# Reshaping a nanobody against Essential recombination function protein

The target is Essential recombination function protein, possibly one domain of it: MKKIENTTEVKETKEETLKRLFLDNGLVKEDVYKDKRGFVIITRTGIDKIVSKQNITVAYEPVVMQKDWVVMRATATMKSGHKAKDVRNMMSFGEASDDNLMGGGKKFPVAMAEKRAMSRVVLKVAGFYEQGVFGQDEITD

The starting binder is a 113-residue nanobody: DVQLVESGGGLVQPGGSLRLSCAASESSIRFNSMAWYRQGPGEQRELVAVIFIGGRIYYADSVKGRFTISRDNAKNMVYLLMSNLRPEDTAVYYCNRNGDGPWGQGTQVTVSS

The site combines a largely hydrophobic stretch of target strands (Val63, Trp69, Val71, Phe93), helices bearing Arg120, Lys124, Tyr129 and Glu138, and a loop around Phe134. Numbering is sequential along each chain, not an antibody scheme. All structures and outcomes here were computed, not measured.

## Phe52→Leu + Asn98→Ser

This candidate was predicted to roughly preserve the starting affinity and was not kept. In CDR2, Leu52 retained phenylalanine's contacts with target Trp69, Val71, Phe93 and Glu95, suggesting that a smaller hydrophobe can serve. In CDR3, position 98 traded target Arg120 and Tyr129 for Met91 and Phe93.

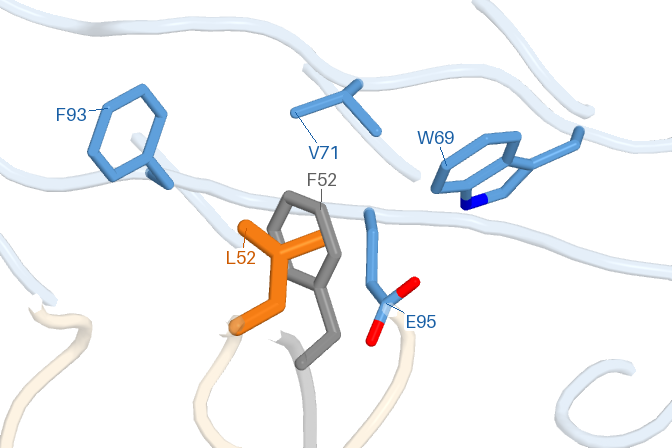
Phe52→Leu beside Trp69, Val71, Phe93 and Glu95, with old side chains gray, new ones orange and target residues blue. Throughout, dashed lines are the polar contacts of just the one model drawn; the discussion ignores those that don't recur across predictions.

## Asn32→Asp + Tyr58→Ile + Asn98→Leu + Asp100→Arg

These changes greatly strengthened the modelled association, giving a new best design so far. The pose shifted. CDR3 position 100 left target Met90 and Met91, and its arginine formed a salt bridge with Glu138, hydrogen-bonded to Tyr129 and the Val133 backbone, and lay against Gly132 and Phe134. That network probably outweighed the like charge of nearby target Arg120.

In CDR2, position 58 moved from target Val63 and Val64 to Trp69, Val71 and Phe93. Leu98 and CDR1's Asp32 lost asparagine's hydrogen bonds to target Tyr129, resting on Arg120 and Phe134 respectively. No single change can claim the gain.

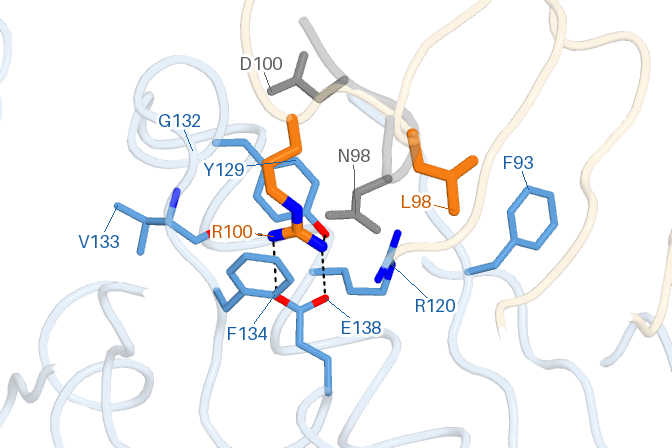
Asp100→Arg and Asn98→Leu near target Arg120, Tyr129, Phe134 and Glu138.

## Asp32→Tyr + Arg100→Asp

Predicted engagement fell sharply, and no reliable pose emerged. Binder Asp32 had touched target Phe134, but the charge reversal at 100 seems the likelier problem, since aspartate would repel target Glu138.

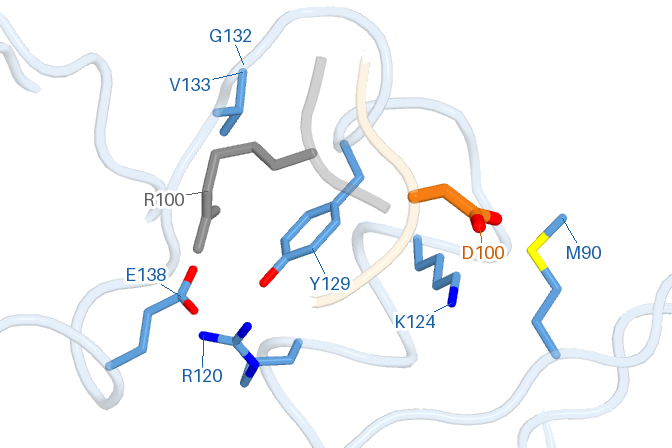
Arg100→Asp with target Arg120, Tyr129 and Glu138.

## Phe31→Leu + Arg100→Leu

This pair was predicted to lower affinity severely, leaving the placement uncertain. CDR1's Phe31 had leaned on target Arg37 and Phe39. Leucine at 100 could supply neither arginine's salt bridge nor its side-chain hydrogen bonds.

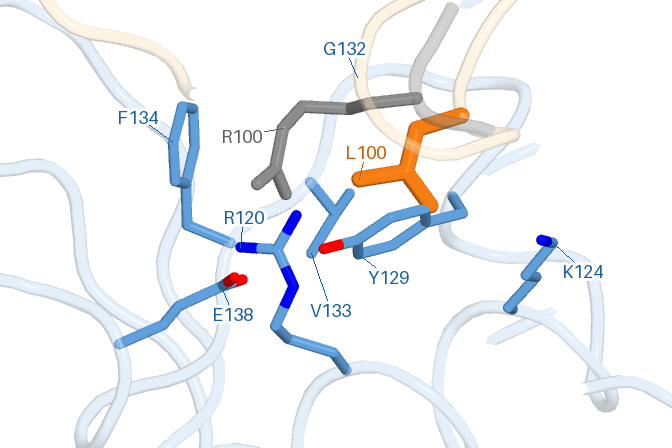
Arg100→Leu with target Tyr129, Val133, Phe134 and Glu138.

## Phe52→Trp + Ile58→Ser

The modelled association became far weaker, with no trustworthy arrangement. Both CDR2 residues had covered target Val71 and Phe93. Tryptophan may have been too bulky, or serine too small and polar for that surface.

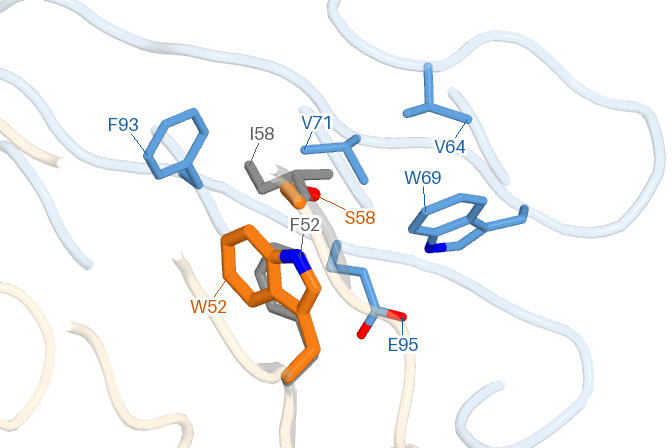
Phe52→Trp and Ile58→Ser near target Trp69, Val71 and Phe93.

## Ser33→Tyr + Gly54→Lys + Ile58→Thr + Leu98→Tyr

Predicted engagement was much reduced. The pose shifted, and positions 33 (CDR1) and 54 (CDR2), previously marginal, gained contacts: Tyr33 reached target Phe93, Glu95 and Arg120, while Lys54 paired with Asp99. Binder position 98 moved from target Arg120 to Phe93. However, Thr58 held no steady contact, and the binder's Leu47 and Val50 left Phe93. The new contacts apparently could not replace that hydrophobic packing.

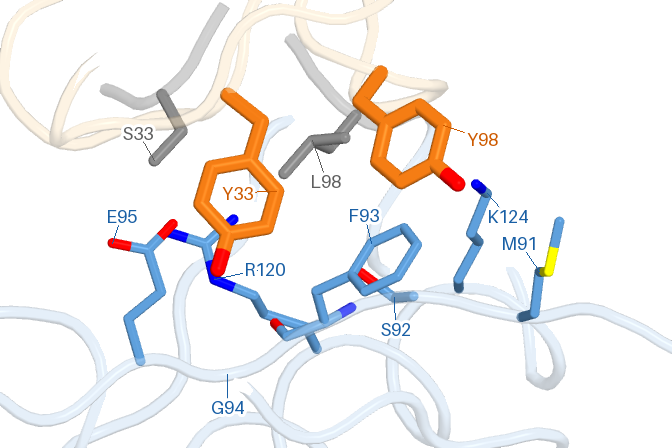
Leu98→Tyr and Ser33→Tyr near target Phe93, Glu95 and Arg120.

## Phe52→Tyr + Ile57→Leu

This candidate's predicted affinity was far lower, and its pose was unresolved. CDR2's Ile57 had only grazed target Trp69, so suspicion falls on the hydroxyl added at 52, beside target Val71 and Phe93.

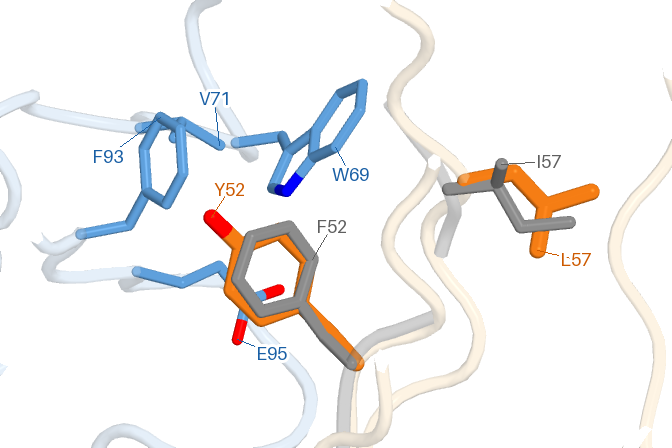
Phe52→Tyr and Ile57→Leu with target Trp69, Val71, Phe93 and Glu95.

## Phe31→Ile + Ser33→His

These CDR1 changes strengthened the computed association and were carried forward. Position 31 kept target Phe39 and exchanged Arg37 for Phe134, which binder Asp32 released. His33 settled against target Arg120, which serine had hardly reached. A branched hydrophobe contacting two aromatic rings could have helped, as could histidine's longer reach.

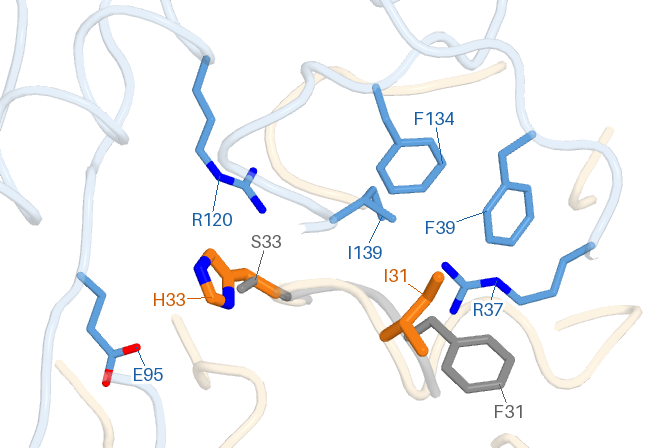
Phe31→Ile and Ser33→His near target Arg37, Phe39, Arg120 and Phe134.

## Ile58→Leu + Arg100→Phe

Modelled engagement dropped steeply. In a shifted pose, position 58 kept target Trp69 but swapped Phe93 for Val63. Phe100 lay against target Lys124, Tyr129 and Glu130 without arginine's polar bonds, and binder Gly101 lost its backbone hydrogen bond to Tyr129. Aromatic packing appears a poor substitute here.

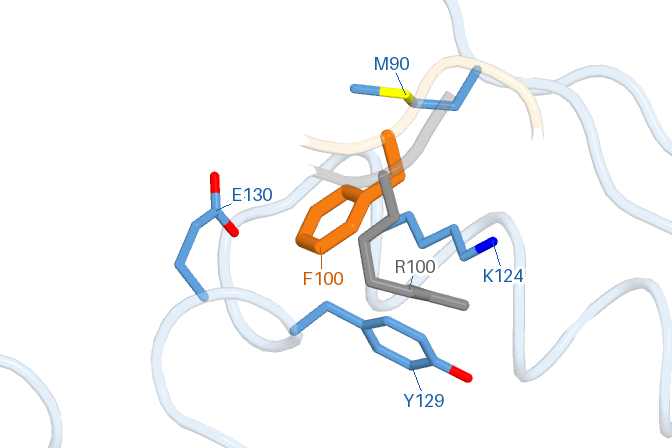
Arg100→Phe near target Lys124, Tyr129 and Glu130.

## Ser28→Glu + Ile31→Leu + Phe52→Asn + Leu98→Phe

This combination was predicted to be strongly affinity-lowering and could not be placed with confidence. CDR1's Ser28 and Ile31 had touched target Phe39, while Phe52 and Leu98 had shared Phe93. Putting a charge at 28 and a polar amide at 52 may have spoiled both patches.

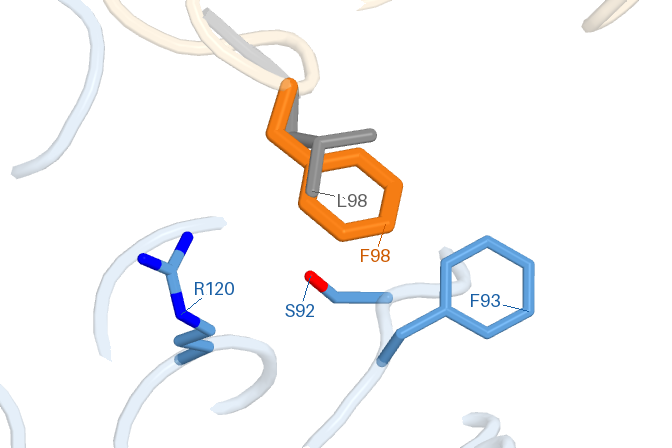
Leu98→Phe with target Ser92, Phe93 and Arg120.

## Phe52→Tyr + Ile57→Thr

The predicted association weakened greatly. Tyr52 kept target Trp69, Val71 and Glu95, but both it and binder Val50 lost Phe93, and binder His33 left Arg120. Position 57 still only brushed Trp69, again casting suspicion on the tyrosine.

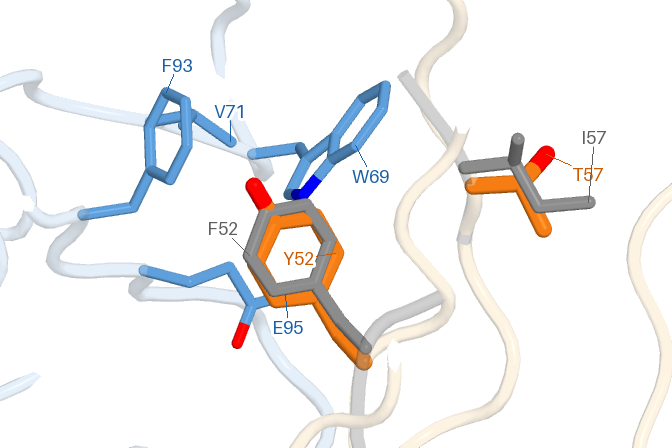
Phe52→Tyr and Ile57→Thr beside target Trp69, Val71, Phe93 and Glu95.

## Ile29→Phe + Ile53→Pro

Predicted engagement was comparable to the best design so far, which stayed in place. Neither position, in CDR1 and CDR2 respectively, held a steady contact before or after. Elsewhere, binder His33 and the Leu98 backbone gained hydrogen bonds to target Arg120 and Lys124, while binder Ile58 traded Phe93 for Val71.

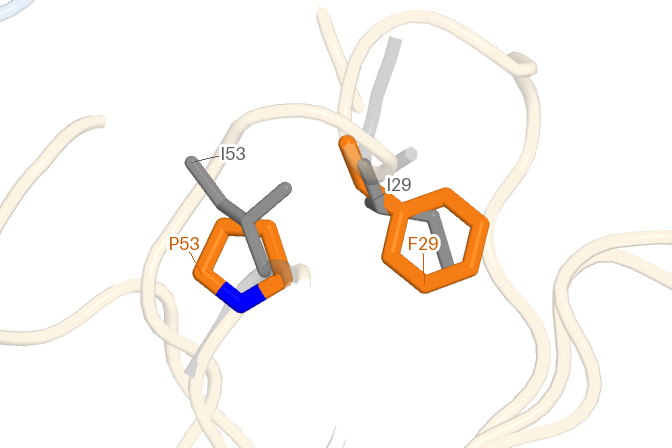
Ile53→Pro and Ile29→Phe, with no target residue close enough to draw.

## Leu98→Arg + Arg100→His

This CDR3 pair was predicted to cost a great deal of affinity. Position 98 gave up target Phe93 and placed a positive charge near Arg120, probably an unfavorable encounter. His100 touched target Met90 and Lys124 instead of the Glu138 network, and binder Gly101 lost its bond to Tyr129.

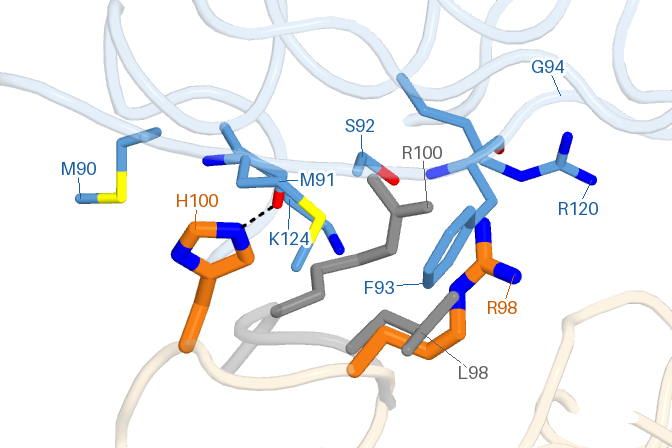
Arg100→His and Leu98→Arg near target Met90, Phe93, Arg120 and Lys124.

## Ile58→Val + Arg97→Tyr

The modelled association weakened. Val58 kept target Trp69 and gained Val63 but lost Phe93, perhaps because it is a carbon shorter. CDR3 position 97 went from skimming target Phe134 to no steady contact.

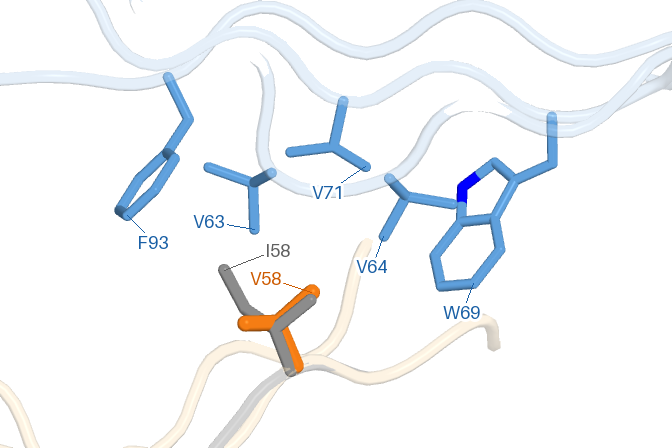
Ile58→Val near target Val63, Trp69 and Phe93.

## Arg56→Tyr + Arg100→Met

Computed engagement was far poorer, with no dependable pose. CDR2's Arg56 had touched target Trp69 and Ser97 and paired with Asp99. The changes thus removed two salt-bridging charges, and methionine's length alone presumably could not stand in for arginine.

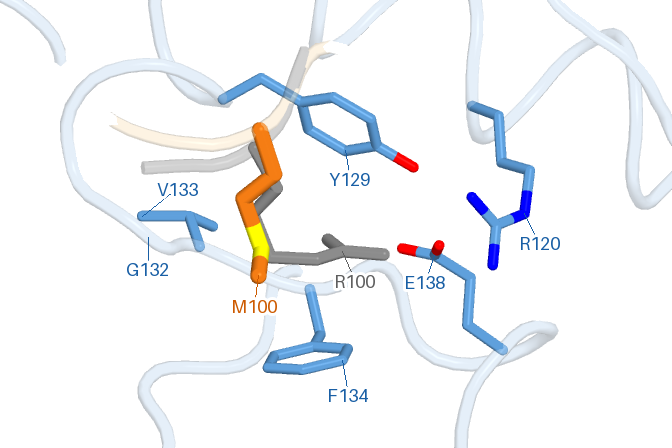
Arg100→Met with target Tyr129, Phe134 and Glu138.

## Ile53→Pro + Ile57→Ala

This CDR2 pair was predicted to enhance affinity and became the best design so far. Direct contacts explain little: Pro53 now just reached target Glu95, and Ala57 grazed Trp69 as isoleucine had. Binder His33 and the Leu98 backbone gained hydrogen bonds to target Arg120 and Lys124, but those also appeared in the earlier Pro53 candidate without a gain. An effect on loop shape is possible.

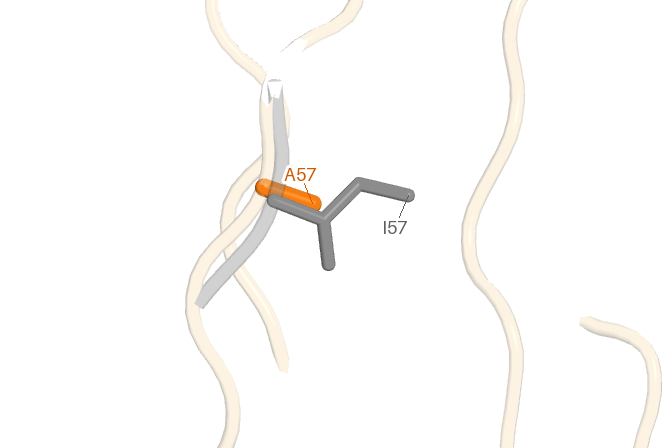
Ile57→Ala, with no target residue close enough to draw.

## Phe52→Tyr + Arg56→Lys

The predicted association was much weaker. Tyr52 retained contacts with target Trp69, Val71 and Glu95, while Lys56 kept Trp69 and added a salt bridge to Asp68. These contacts do not explain the drop, though every Tyr52 candidate fared poorly.

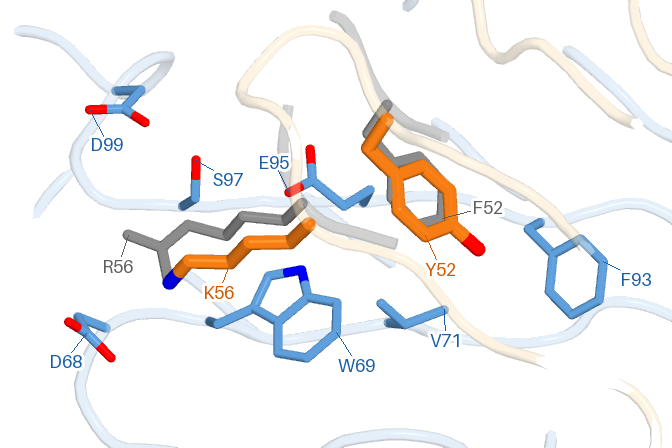
Phe52→Tyr and Arg56→Lys near target Asp68, Trp69, Val71 and Glu95.

## What this target wants from a binder

The best design overall carried Phe31→Ile + Asn32→Asp + Ser33→His + Ile53→Pro + Ile57→Ala + Tyr58→Ile + Asn98→Leu + Asp100→Arg. It was predicted to bind far better than the start, with a confidently modelled interface.

Its sequence: DVQLVESGGGLVQPGGSLRLSCAASESSIRIDHMAWYRQGPGEQRELVAVIFPGGRAIYADSVKGRFTISRDNAKNMVYLLMSNLRPEDTAVYYCNRLGRGPWGQGTQVTVSS

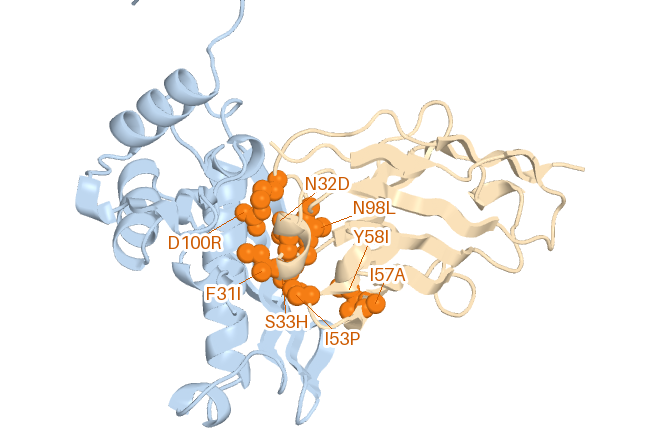
The final complex, with the target pale blue, the binder pale orange and changed side chains as orange spheres.

The predictions favor arginine at binder position 100, bonding to target Glu138, Tyr129 and the Val133 backbone, with neighboring Gly101 also holding Tyr129. Every candidate that replaced it fared far worse, although each carried another change.

They also favor hydrophobic cover for target Trp69, Val71 and Phe93, supplied by framework Leu47 along with Val50, Phe52, Ile58 and Leu98, with Arg56 resting on Trp69. Leucine at 52 was tolerated in the starting design. In CDR1, the favored arrangement has Ile31 against target Phe39 and Phe134, while Asp32 forms a salt bridge and His33 a hydrogen bond with Arg120. Pro53 with Ala57 was favored for unclear reasons.

Since changes always came in groups, the warnings are inferences. The predictions discourage polar or larger residues at 52, smaller or polar ones at 58, and a positive charge at 98 beside target Arg120. New salt bridges at 54 or 56 did not rescue the candidates that made them.